The surface this nanobody covers is a mostly helical patch where acidic side chains lie among hydrophobic ones, beside a loop bearing a phenylalanine. It belongs to a DUF2267 domain-containing protein from the Mycobacterium simiae complex.

Target sequence: MRYEEFISSVAERSGLFEGDAVAVTRATLTTLAERISGGEARDLAAQLPSPLQDALLPTDEEAEAFSFDEFVNRVAERSGRDTEAAEAAVNAVMATIRDAVTEGEFDNLLSQLPTEFQRLGAQ

Starting nanobody: QVQLQESGGGLVQPGGSLRLSCAASGSISSNDWMGWYRQAPGKQREPVAISNRLGKTKYAEPVKGRFTISRDNAQNKVYLQMNSLKPEDTAVYYCWLLNFEWELQSWGQGTQVTVSS

Structure prediction before any mutation:
């Protein structure tokens, strides 16, 4: 998936303007990089548009084990949104990731995330 | 690489009008999206209006019907006509652009708009 297609998909799914879609996409990827292993972050990044890959650069090889609620709170803070808007943005980004990567890569990603993501990703 | 220069800000009374202008200079002759964001004191930057190369527009709800965005693609310029200004429109207005092919997002320095009696 090209960068334009990715950002346009996030904008359409969330109802955000394209500049805000860029911001929430990067906030979500940065938070993913903290929540998943360094190996999974690199595997995911390899299947994303190149302008987004640096948002998935892990600071540590080990994942932080935080909840779905904490995930949404971090995205809210990083994107300057309330938690309801941040959750909607996370859902839009995750749905776009599902379209951008192989089914096997998406399954690997979900296997490292809180179970709430499986429900959101299925929708 | 790309420099954005805003002009047209100032002080106006409620109900007044201003026209903001922004010119993009540098190696890029056209951009996929151009537009305007604003930031009031103590608030986060928020979208105002954006337009793509084909003239598709998006407006924030508070400005619909009062503000009009337009572009000059040949000169890499974007304009914001602001009518029926309210005190709530007081903010620093930032020009913004997005070019997907060059993987570039850029912001201007901002121009102050103050709506006060």
């Amino acid at each position: 998936m090209r960068y334009e297609e990715f950002i346009s998909s996030v904008a359409e799914r969330s109802g955000l303007f394209e500049g805000d879609a860029v911001a929430v996409t990067r906030a979500t990827l940065t938070t993913l990089a903290e929540r998943i292993s360094g190996g999974e972050a690199r595997d995911l990044a390899a299947q994303l548009p190149s302008p987004l890959q640096d948002a998935l650069l892990p600071t540590d090889e080990e994942a932080e084990a935080f909840s779905f609620d904490e995930f949404v709170n971090r995205v809210a803070e990083r994107s300057g949104r309330d938690t309801e808007a941040a959750e909607a943005a996370v859902n839009a980004v995750m749905a776009t990731i599902r379209d951008a990567v192989t089914e096997g890569e998406f399954d690997n990603l979900l296997s490292q995330l809180p179970t709430e993501f499986q429900r959101l990703g299925a929708q | 690489q790309v420099q954005l220069q805003e002009s047209g800000g100032g002080l106006v009374q409620p109900g007044g009008s201003l026209r903001l202008s922004c010119a993009a200079s540098g190696s890029i002759s056209s951009n996929d999206w151009m537009g305007w964001y604003r930031q009031a004191p103590g608030k986060q930057r928020e979208p105002v209006a954006i337009s793509n190369r084909l003239g598709k527009t998006k407006y924030a709800e508070p400005v619909k019907g009062r503000f009009t965005i337009s572009r000059d693609n040949a000169q890499n310029k974007v304009y914001l006509q602001m009518n029926s200004l309210k005190p709530e429109d007081t903010a620093v207005y930032y020009c913004w652009l997005l070019n997907f092919e060059w993987e570039l997002q850029s912001w201007g320095q901002g121009t102050q708009v103050t709506v006060s009696s």

Every structure and every shift in binding described here comes from computation, not experiment. Residues are numbered sequentially along each chain, not by an antibody scheme.

At the start, the binder's CDR3 lays F100 against target Y3, E4 and I7, L98 against V22, W96 against E18 and G19, and E103 against P51. Binder P47, I50 and K58 gather around the target's loop residue F17. Target E18 meets binder W33 and forms a salt bridge with K58, while target D20 hydrogen-bonds to binder Y37.

Mutations are always in the binder. Each variant is compared with the template, the best design so far.

## Variant 1

Q: What happens with W33R+F100M+Q105S, in CDR1 and CDR3?

A: The variant ranks far lower. In the template, W33 rests on target E18, F100 covers Y3, E4 and I7, and Q105 only grazes G19 and V22. Losing both aromatic rings may remove important packing, but the variant has no reliable pose in which to check.

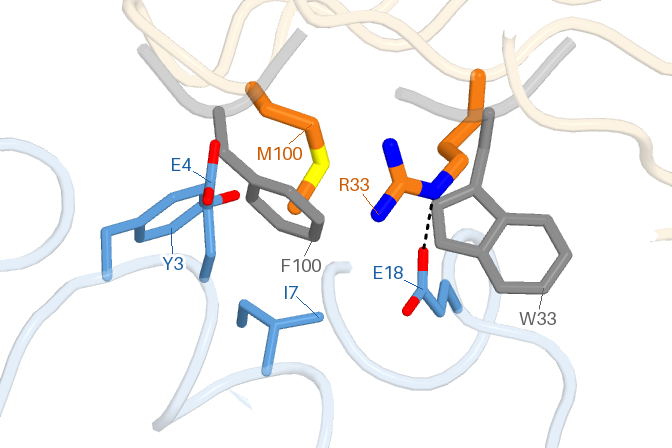
F100M and W33R with target Y3, E4, I7 and E18, showing old side chains in gray, new ones in orange and target residues in blue. In every panel, a dashed line is a polar contact in that particular model; the description keeps to bonds found in a majority of the models.

## Variant 2

Q: How do the conservative mutations K58R+L98I+F100Y fare?

A: Predicted affinity is much lower, and no trustworthy pose emerges. K58 had bridged to target E18, L98 had touched V22, and F100 had covered the helix around Y3. Each replacement keeps the chemical class but alters shape, which a close fit may not tolerate.

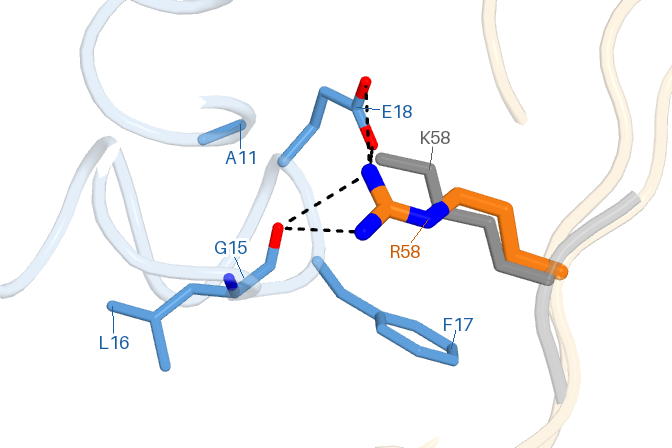
K58R with target L16, F17 and E18.

## Variant 3

Q: And I50T+F100W+E103V, across CDR2 and CDR3?

A: This is a far poorer predicted binder. It puts a polar group where I50 meets target F17, enlarges the ring facing Y3 and I7, and replaces the glutamate against P51. With its placement uncertain, the damage cannot be traced to one site.

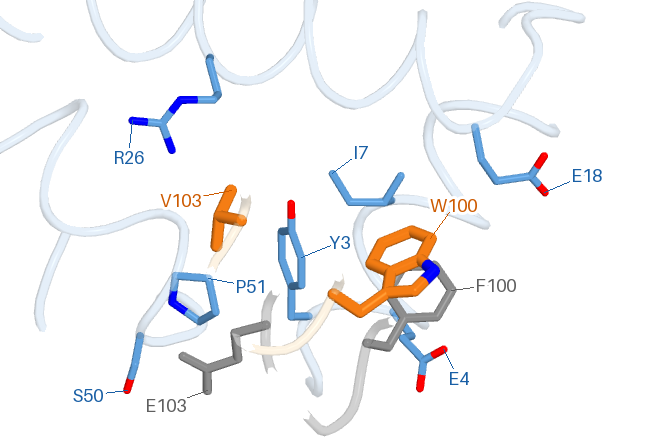
F100W and E103V with target Y3, E4, I7, E18 and P51.

## Variant 4

Q: What comes of N31F+W96E, in CDR1 and CDR3?

A: It ranks higher and becomes the template. Position 31 makes no lasting contact before or after. W96 had pressed on target E18 and G19, whereas E96 just brushes G19. Meanwhile binder F100 gains E18 and Y37 gains F17. Removing the bulky indole may let these neighbors settle closer, though neither mutation is tested alone.

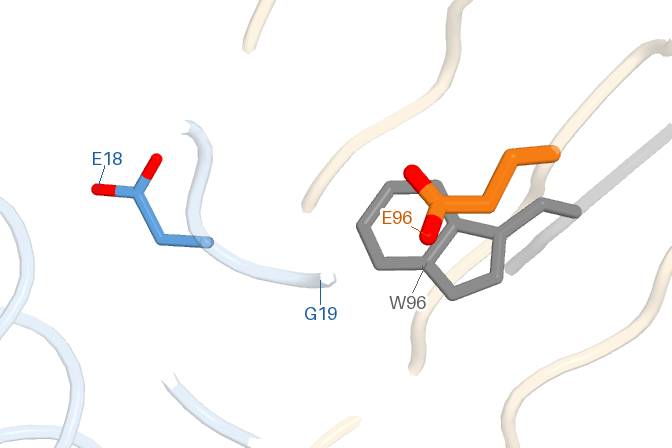
W96E with target E18 and G19.

## Variant 5

Q: Where does K56R+E103G, in CDR2 and CDR3, land?

A: It is inferior by the score. R56 loses the lysine's faint touch on target E12, and glycine only skims Y3 and P51, where E103 had packed against the proline. Binder Q105 gains a hydrogen bond to the G19 backbone, but the newly won Y37 and F100 contacts disappear. Glycine's flexibility may loosen CDR3.

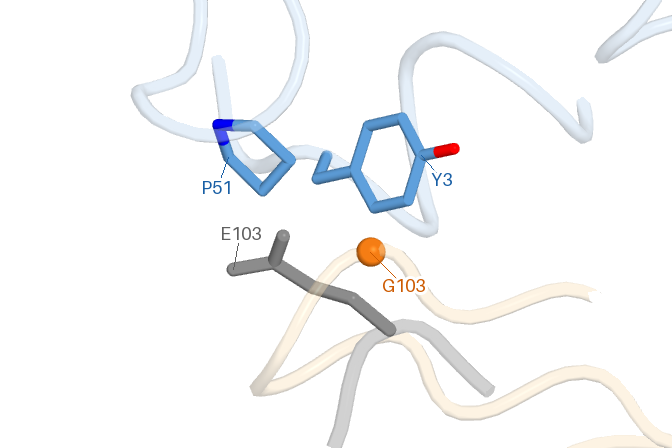
E103G with target Y3 and P51.

## Variant 6

Q: What about S29G+F31D+N99S, in CDR1 and CDR3?

A: It is expected to be a stronger binder, and all three mutations enter the template. None of the old residues holds a steady contact, nor do G29 and S99. D31 sits near target E4, a like-charge pairing that binder D32 now sheds, and L98 packs against V22. The contacts explain little, so the benefit may lie in loop shape.

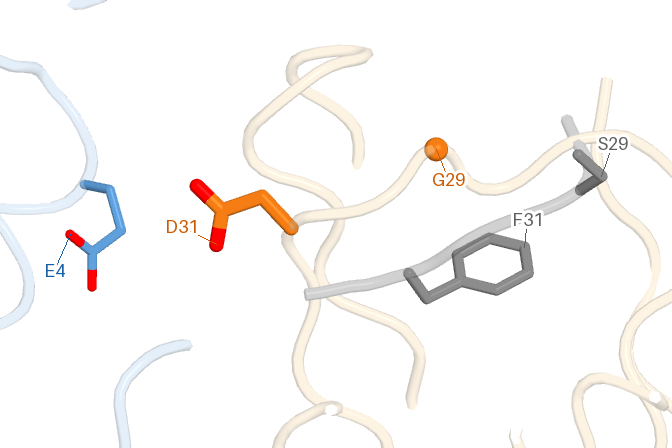
F31D and S29G with target E4, the old binder overlaid on the new pose.

## Variant 7

Q: How does I50T+Y59L+F100N compare?

A: Predicted affinity is lower. In CDR2, T50 still lies against target F17 and position 59 still grazes it. The clear change is in CDR3, where N100 keeps E4 but gives up Y3, I7 and E18. A small polar amide probably cannot replace the ring's broad surface, even with binder E103 now reaching Y3.

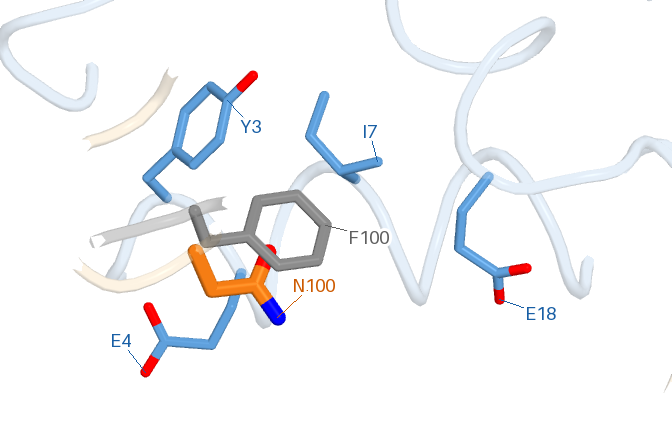
F100N with target Y3, E4, I7 and E18.

## Variant 8

Q: What do the CDR2 mutations K56R+Y59V do?

A: The variant ranks about level, so the template stays. R56 turns a glancing contact with target E12 into a salt bridge, and V59 brushes F17 as tyrosine did. A bridge at the rim competes with water and may add little, or the two effects may cancel.

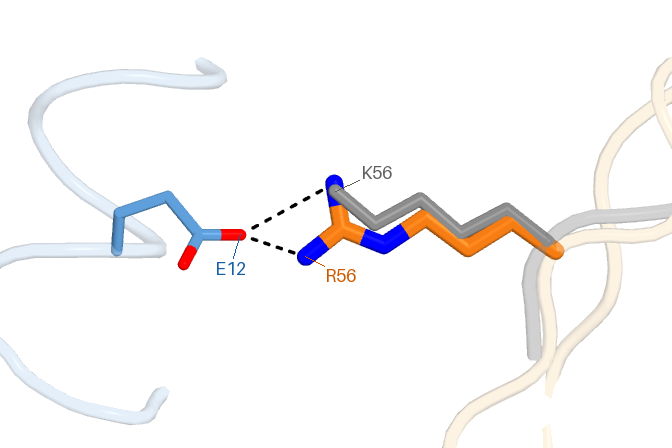
K56R with target E12.

## Variant 9

Q: How does the binder take Y59W+F100P?

A: It is expected to be a much weaker binder. W59, despite its size, still scarcely meets target F17. P100 retains Y3 but loses E4, I7 and E18, while binder L98 picks up G19. Proline offers less surface and constrains the CDR3 backbone, and either could be costly.

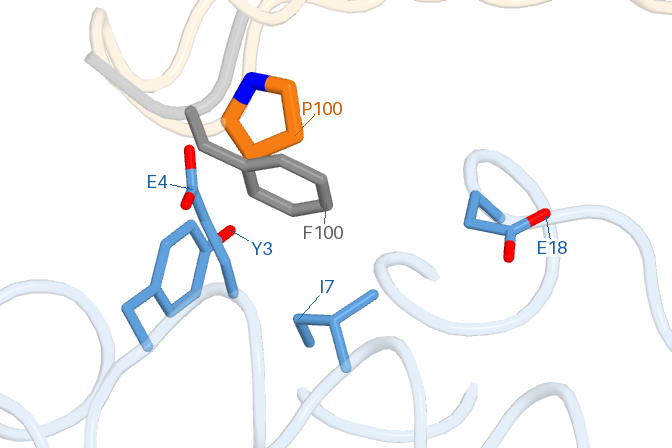
F100P with target Y3, E4, I7 and E18.

## Variant 10

Q: What follows from K58R+L98V+F100W?

A: It is far inferior by the score. R58 bridges to target E12 as well as E18, and W100 keeps the phenylalanine's partners while adding V22. However, the shorter V98 lets go of E18 and V22 and only grazes G19. That lost packing, or crowding by tryptophan, may outweigh the additions.

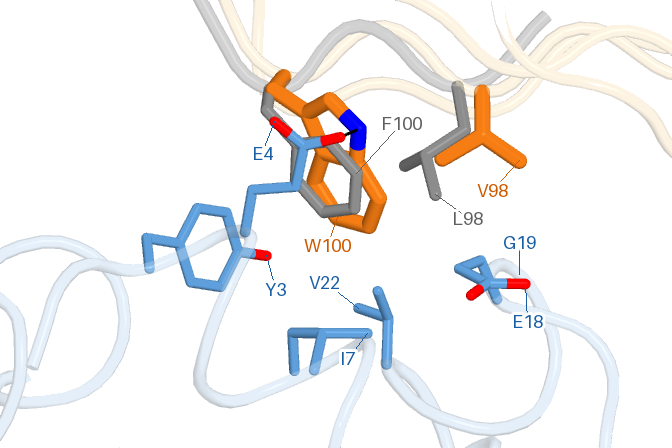
F100W and L98V with target Y3, E4, I7, E18, G19 and V22.

## Variant 11

Q: And W33N+Y59K+L98I, one mutation in each CDR?

A: The variant ranks far lower and cannot be placed reliably. In the template, W33 and L98 both lean on target E18, L98 also meets V22, and Y59 is marginal. Disturbing both neighbors of E18 is a plausible cause.

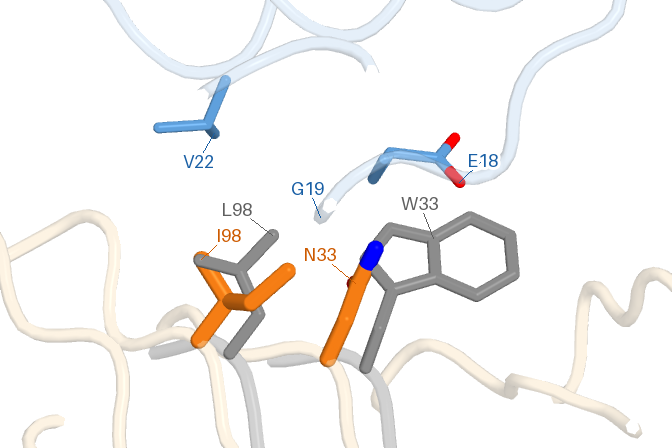
L98I and W33N with target E18, G19 and V22.

## Variant 12

Q: What is the result of W33K+I50S+F100Y?

A: Predicted affinity is far lower, with no dependable pose. Lysine might seem a natural partner for target E18, but it lacks the flat face W33 offered. Serine removes hydrophobic bulk beside F17, and tyrosine adds a hydroxyl to the ring facing Y3 and I7. Any of these could contribute.

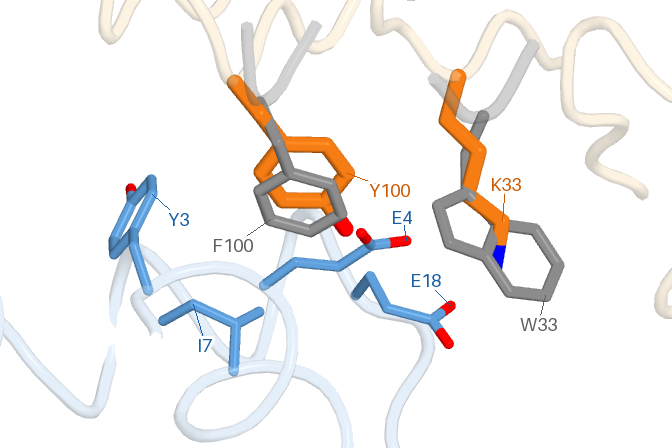
F100Y and W33K with target Y3, E4, I7 and E18.

## Variant 13

Q: How does the all-aromatic set W33Y+Y59F+F100Y do?

A: It is a much poorer predicted binder. Y33 stays against target E18 and adds a hydrogen bond to it, binder K58 bonds to the L16 backbone, and F59 remains peripheral. Y100 keeps Y3, E4 and I7 but loses E18. That seems a small change for such a drop, so the contacts explain it only partly.

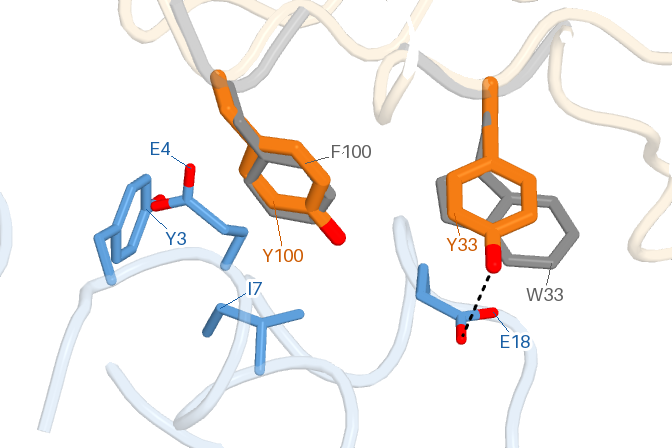
F100Y and W33Y with target Y3, E4, I7 and E18.

## Variant 14

Q: Where does Y59Q+L98G+E103T stand?

A: It ranks far below the template. Q59 still brushes target F17, T103 still packs against P51, and binder W33 gains G19. G98, however, has no side chain to hold E18 and V22 as leucine did. That gap in CDR3 is the likeliest cause.

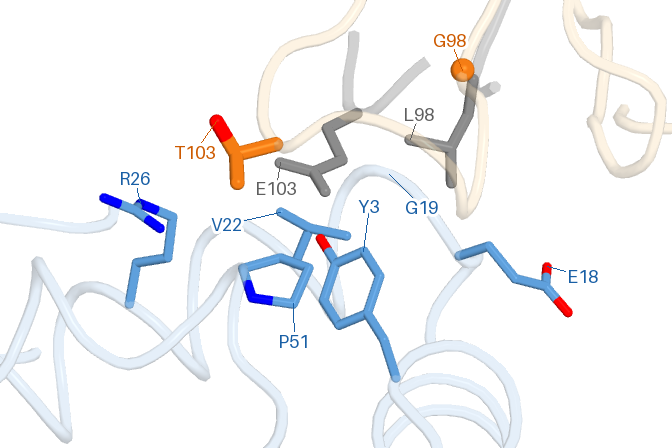
E103T and L98G with target E18, G19, V22 and P51.

## Variant 15

Q: What does D31E+I50V+K56R bring to CDR1 and CDR2?

A: Predicted affinity is essentially unchanged, and the template is kept. The longer E31 forms a salt bridge with target R2 and touches E4, though it still faces that residue's like charge. V50 preserves the packing on F17, R56 bridges to E12, and K58 bonds to the L16 backbone. Again, extra polar contacts bring no net gain.

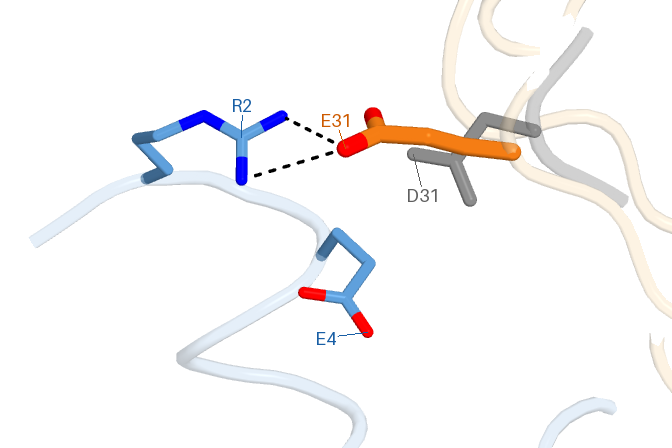
D31E with target R2 and E4.

## Variant 16

Q: How about I50F+F100Y+E103K?

A: This is expected to be a far weaker binder, and its pose is unresolved. It puts a ring where I50 meets target F17, adds a hydroxyl to F100, and reverses the charge beside P51. Crowding is possible, but no mutation can be singled out.

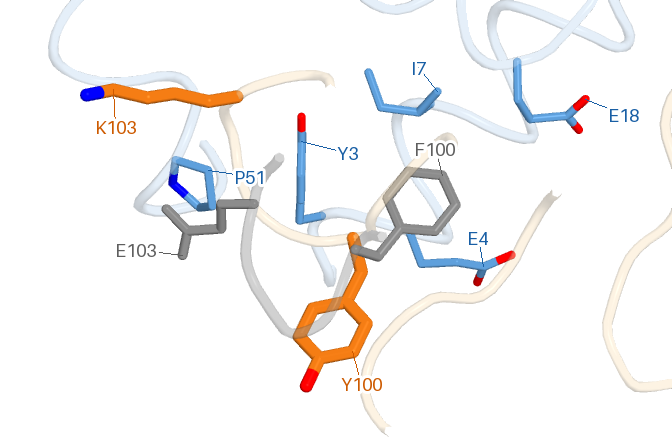
F100Y and E103K with target Y3, E4, I7, E18 and P51, the variant overlaid on the earlier design's pose.

## Variant 17

Q: What happens when Y59I+L98I places isoleucine in CDR2 and CDR3?

A: The variant is inferior by the score. I59 grazes target F17 as before, while I98 trades E18 and V22 for G19. Binder D31 gains E4 and K58 gains the L16 backbone, without making up the difference. Isoleucine branches closer to the backbone than leucine, so shape probably matters at 98.

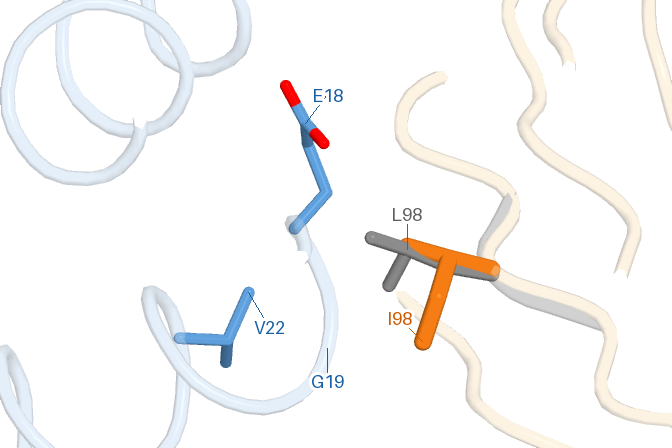
L98I with target E18, G19 and V22.

## Variant 18

Q: What is the effect of K56R+W102L+E103A, in CDR2 and CDR3?

A: It is a better predicted binder and takes over as the template. R56 has no steady partner here, and position 102 has none before or after. A103 keeps the contact with target P51 that glycine weakened. Shedding a negative charge near an acidic surface may help, as may a smaller residue at 102, but the contacts do not settle it.

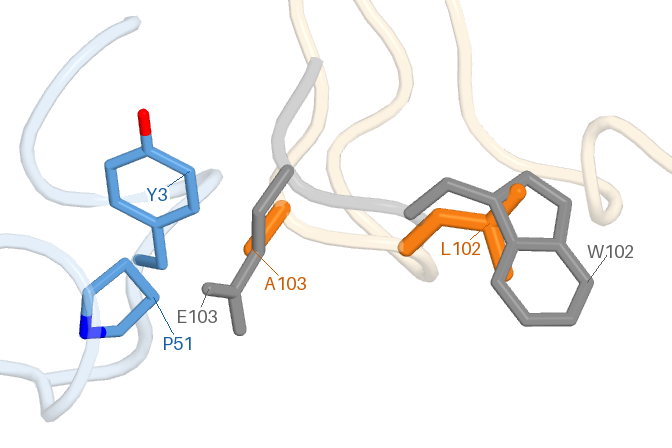
E103A and W102L with target Y3 and P51.

## Variant 19

Q: How does L98H+F100Y perform in CDR3?

A: Predicted affinity is much lower. H98 keeps target V22 but shifts from E18 to G19, and Y100 also loses E18. Binder A103 moves from P51 to Y3, and Q105 meets G19. The more polar pair appears to reseat the loop less favorably.

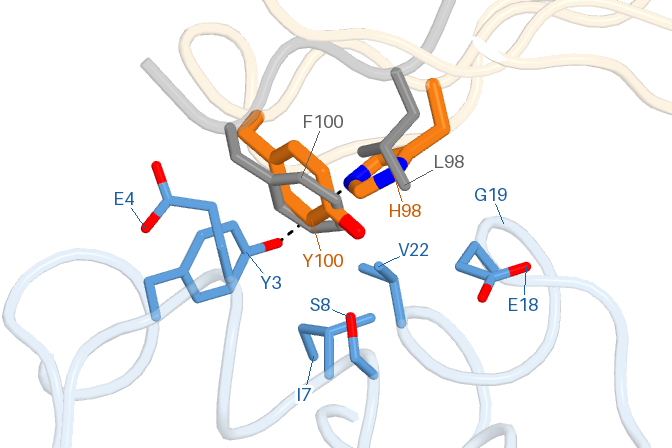
F100Y and L98H with target Y3, E4, I7, E18, G19 and V22.

## What the target wants

Variant 18 is the best design overall. It ranks far higher than the start, has a confidently predicted interface, and carries S29G+N31D+K56R+W96E+N99S+W102L+E103A.

Final nanobody: QVQLQESGGGLVQPGGSLRLSCAASGSIGSDDWMGWYRQAPGKQREPVAISNRLGRTKYAEPVKGRFTISRDNAQNKVYLQMNSLKPEDTAVYYCELLSFELALQSWGQGTQVTVSS

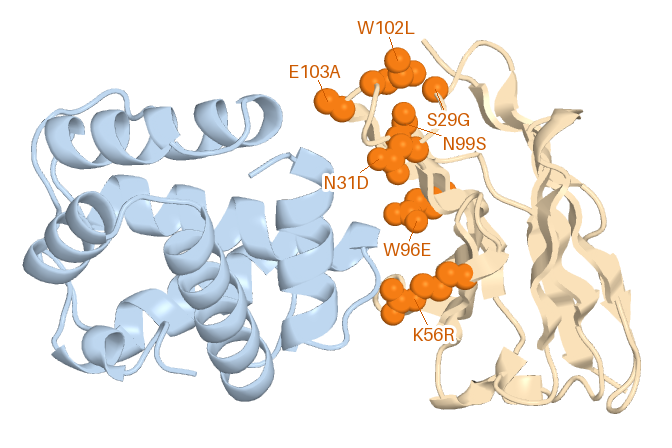
The final complex, with the target in pale blue, the binder in pale orange and side chains that differ from the start as orange spheres.

The predictions favor keeping the binder's hydrophobic contacts: F100 on target Y3, E4, I7 and E18, L98 on E18 and V22, and W33 on E18. Every variant that alters one of them ranks lower, even with a close chemical relative, although none is mutated alone.

Around target F17, they favor a medium aliphatic residue at binder position 50, isoleucine or perhaps valine. They also favor keeping K58, which bridges to E18. Y37, bonded to D20, and P47 complete this patch but are never varied.

The gains come with less bulk at 96 and 102, alanine at 103 against target P51, and changes to loop residues that make little contact. The predictions argue against glycine at 98 or 103, against any tested replacement for F100, and against trading close packing for extra salt bridges or hydrogen bonds.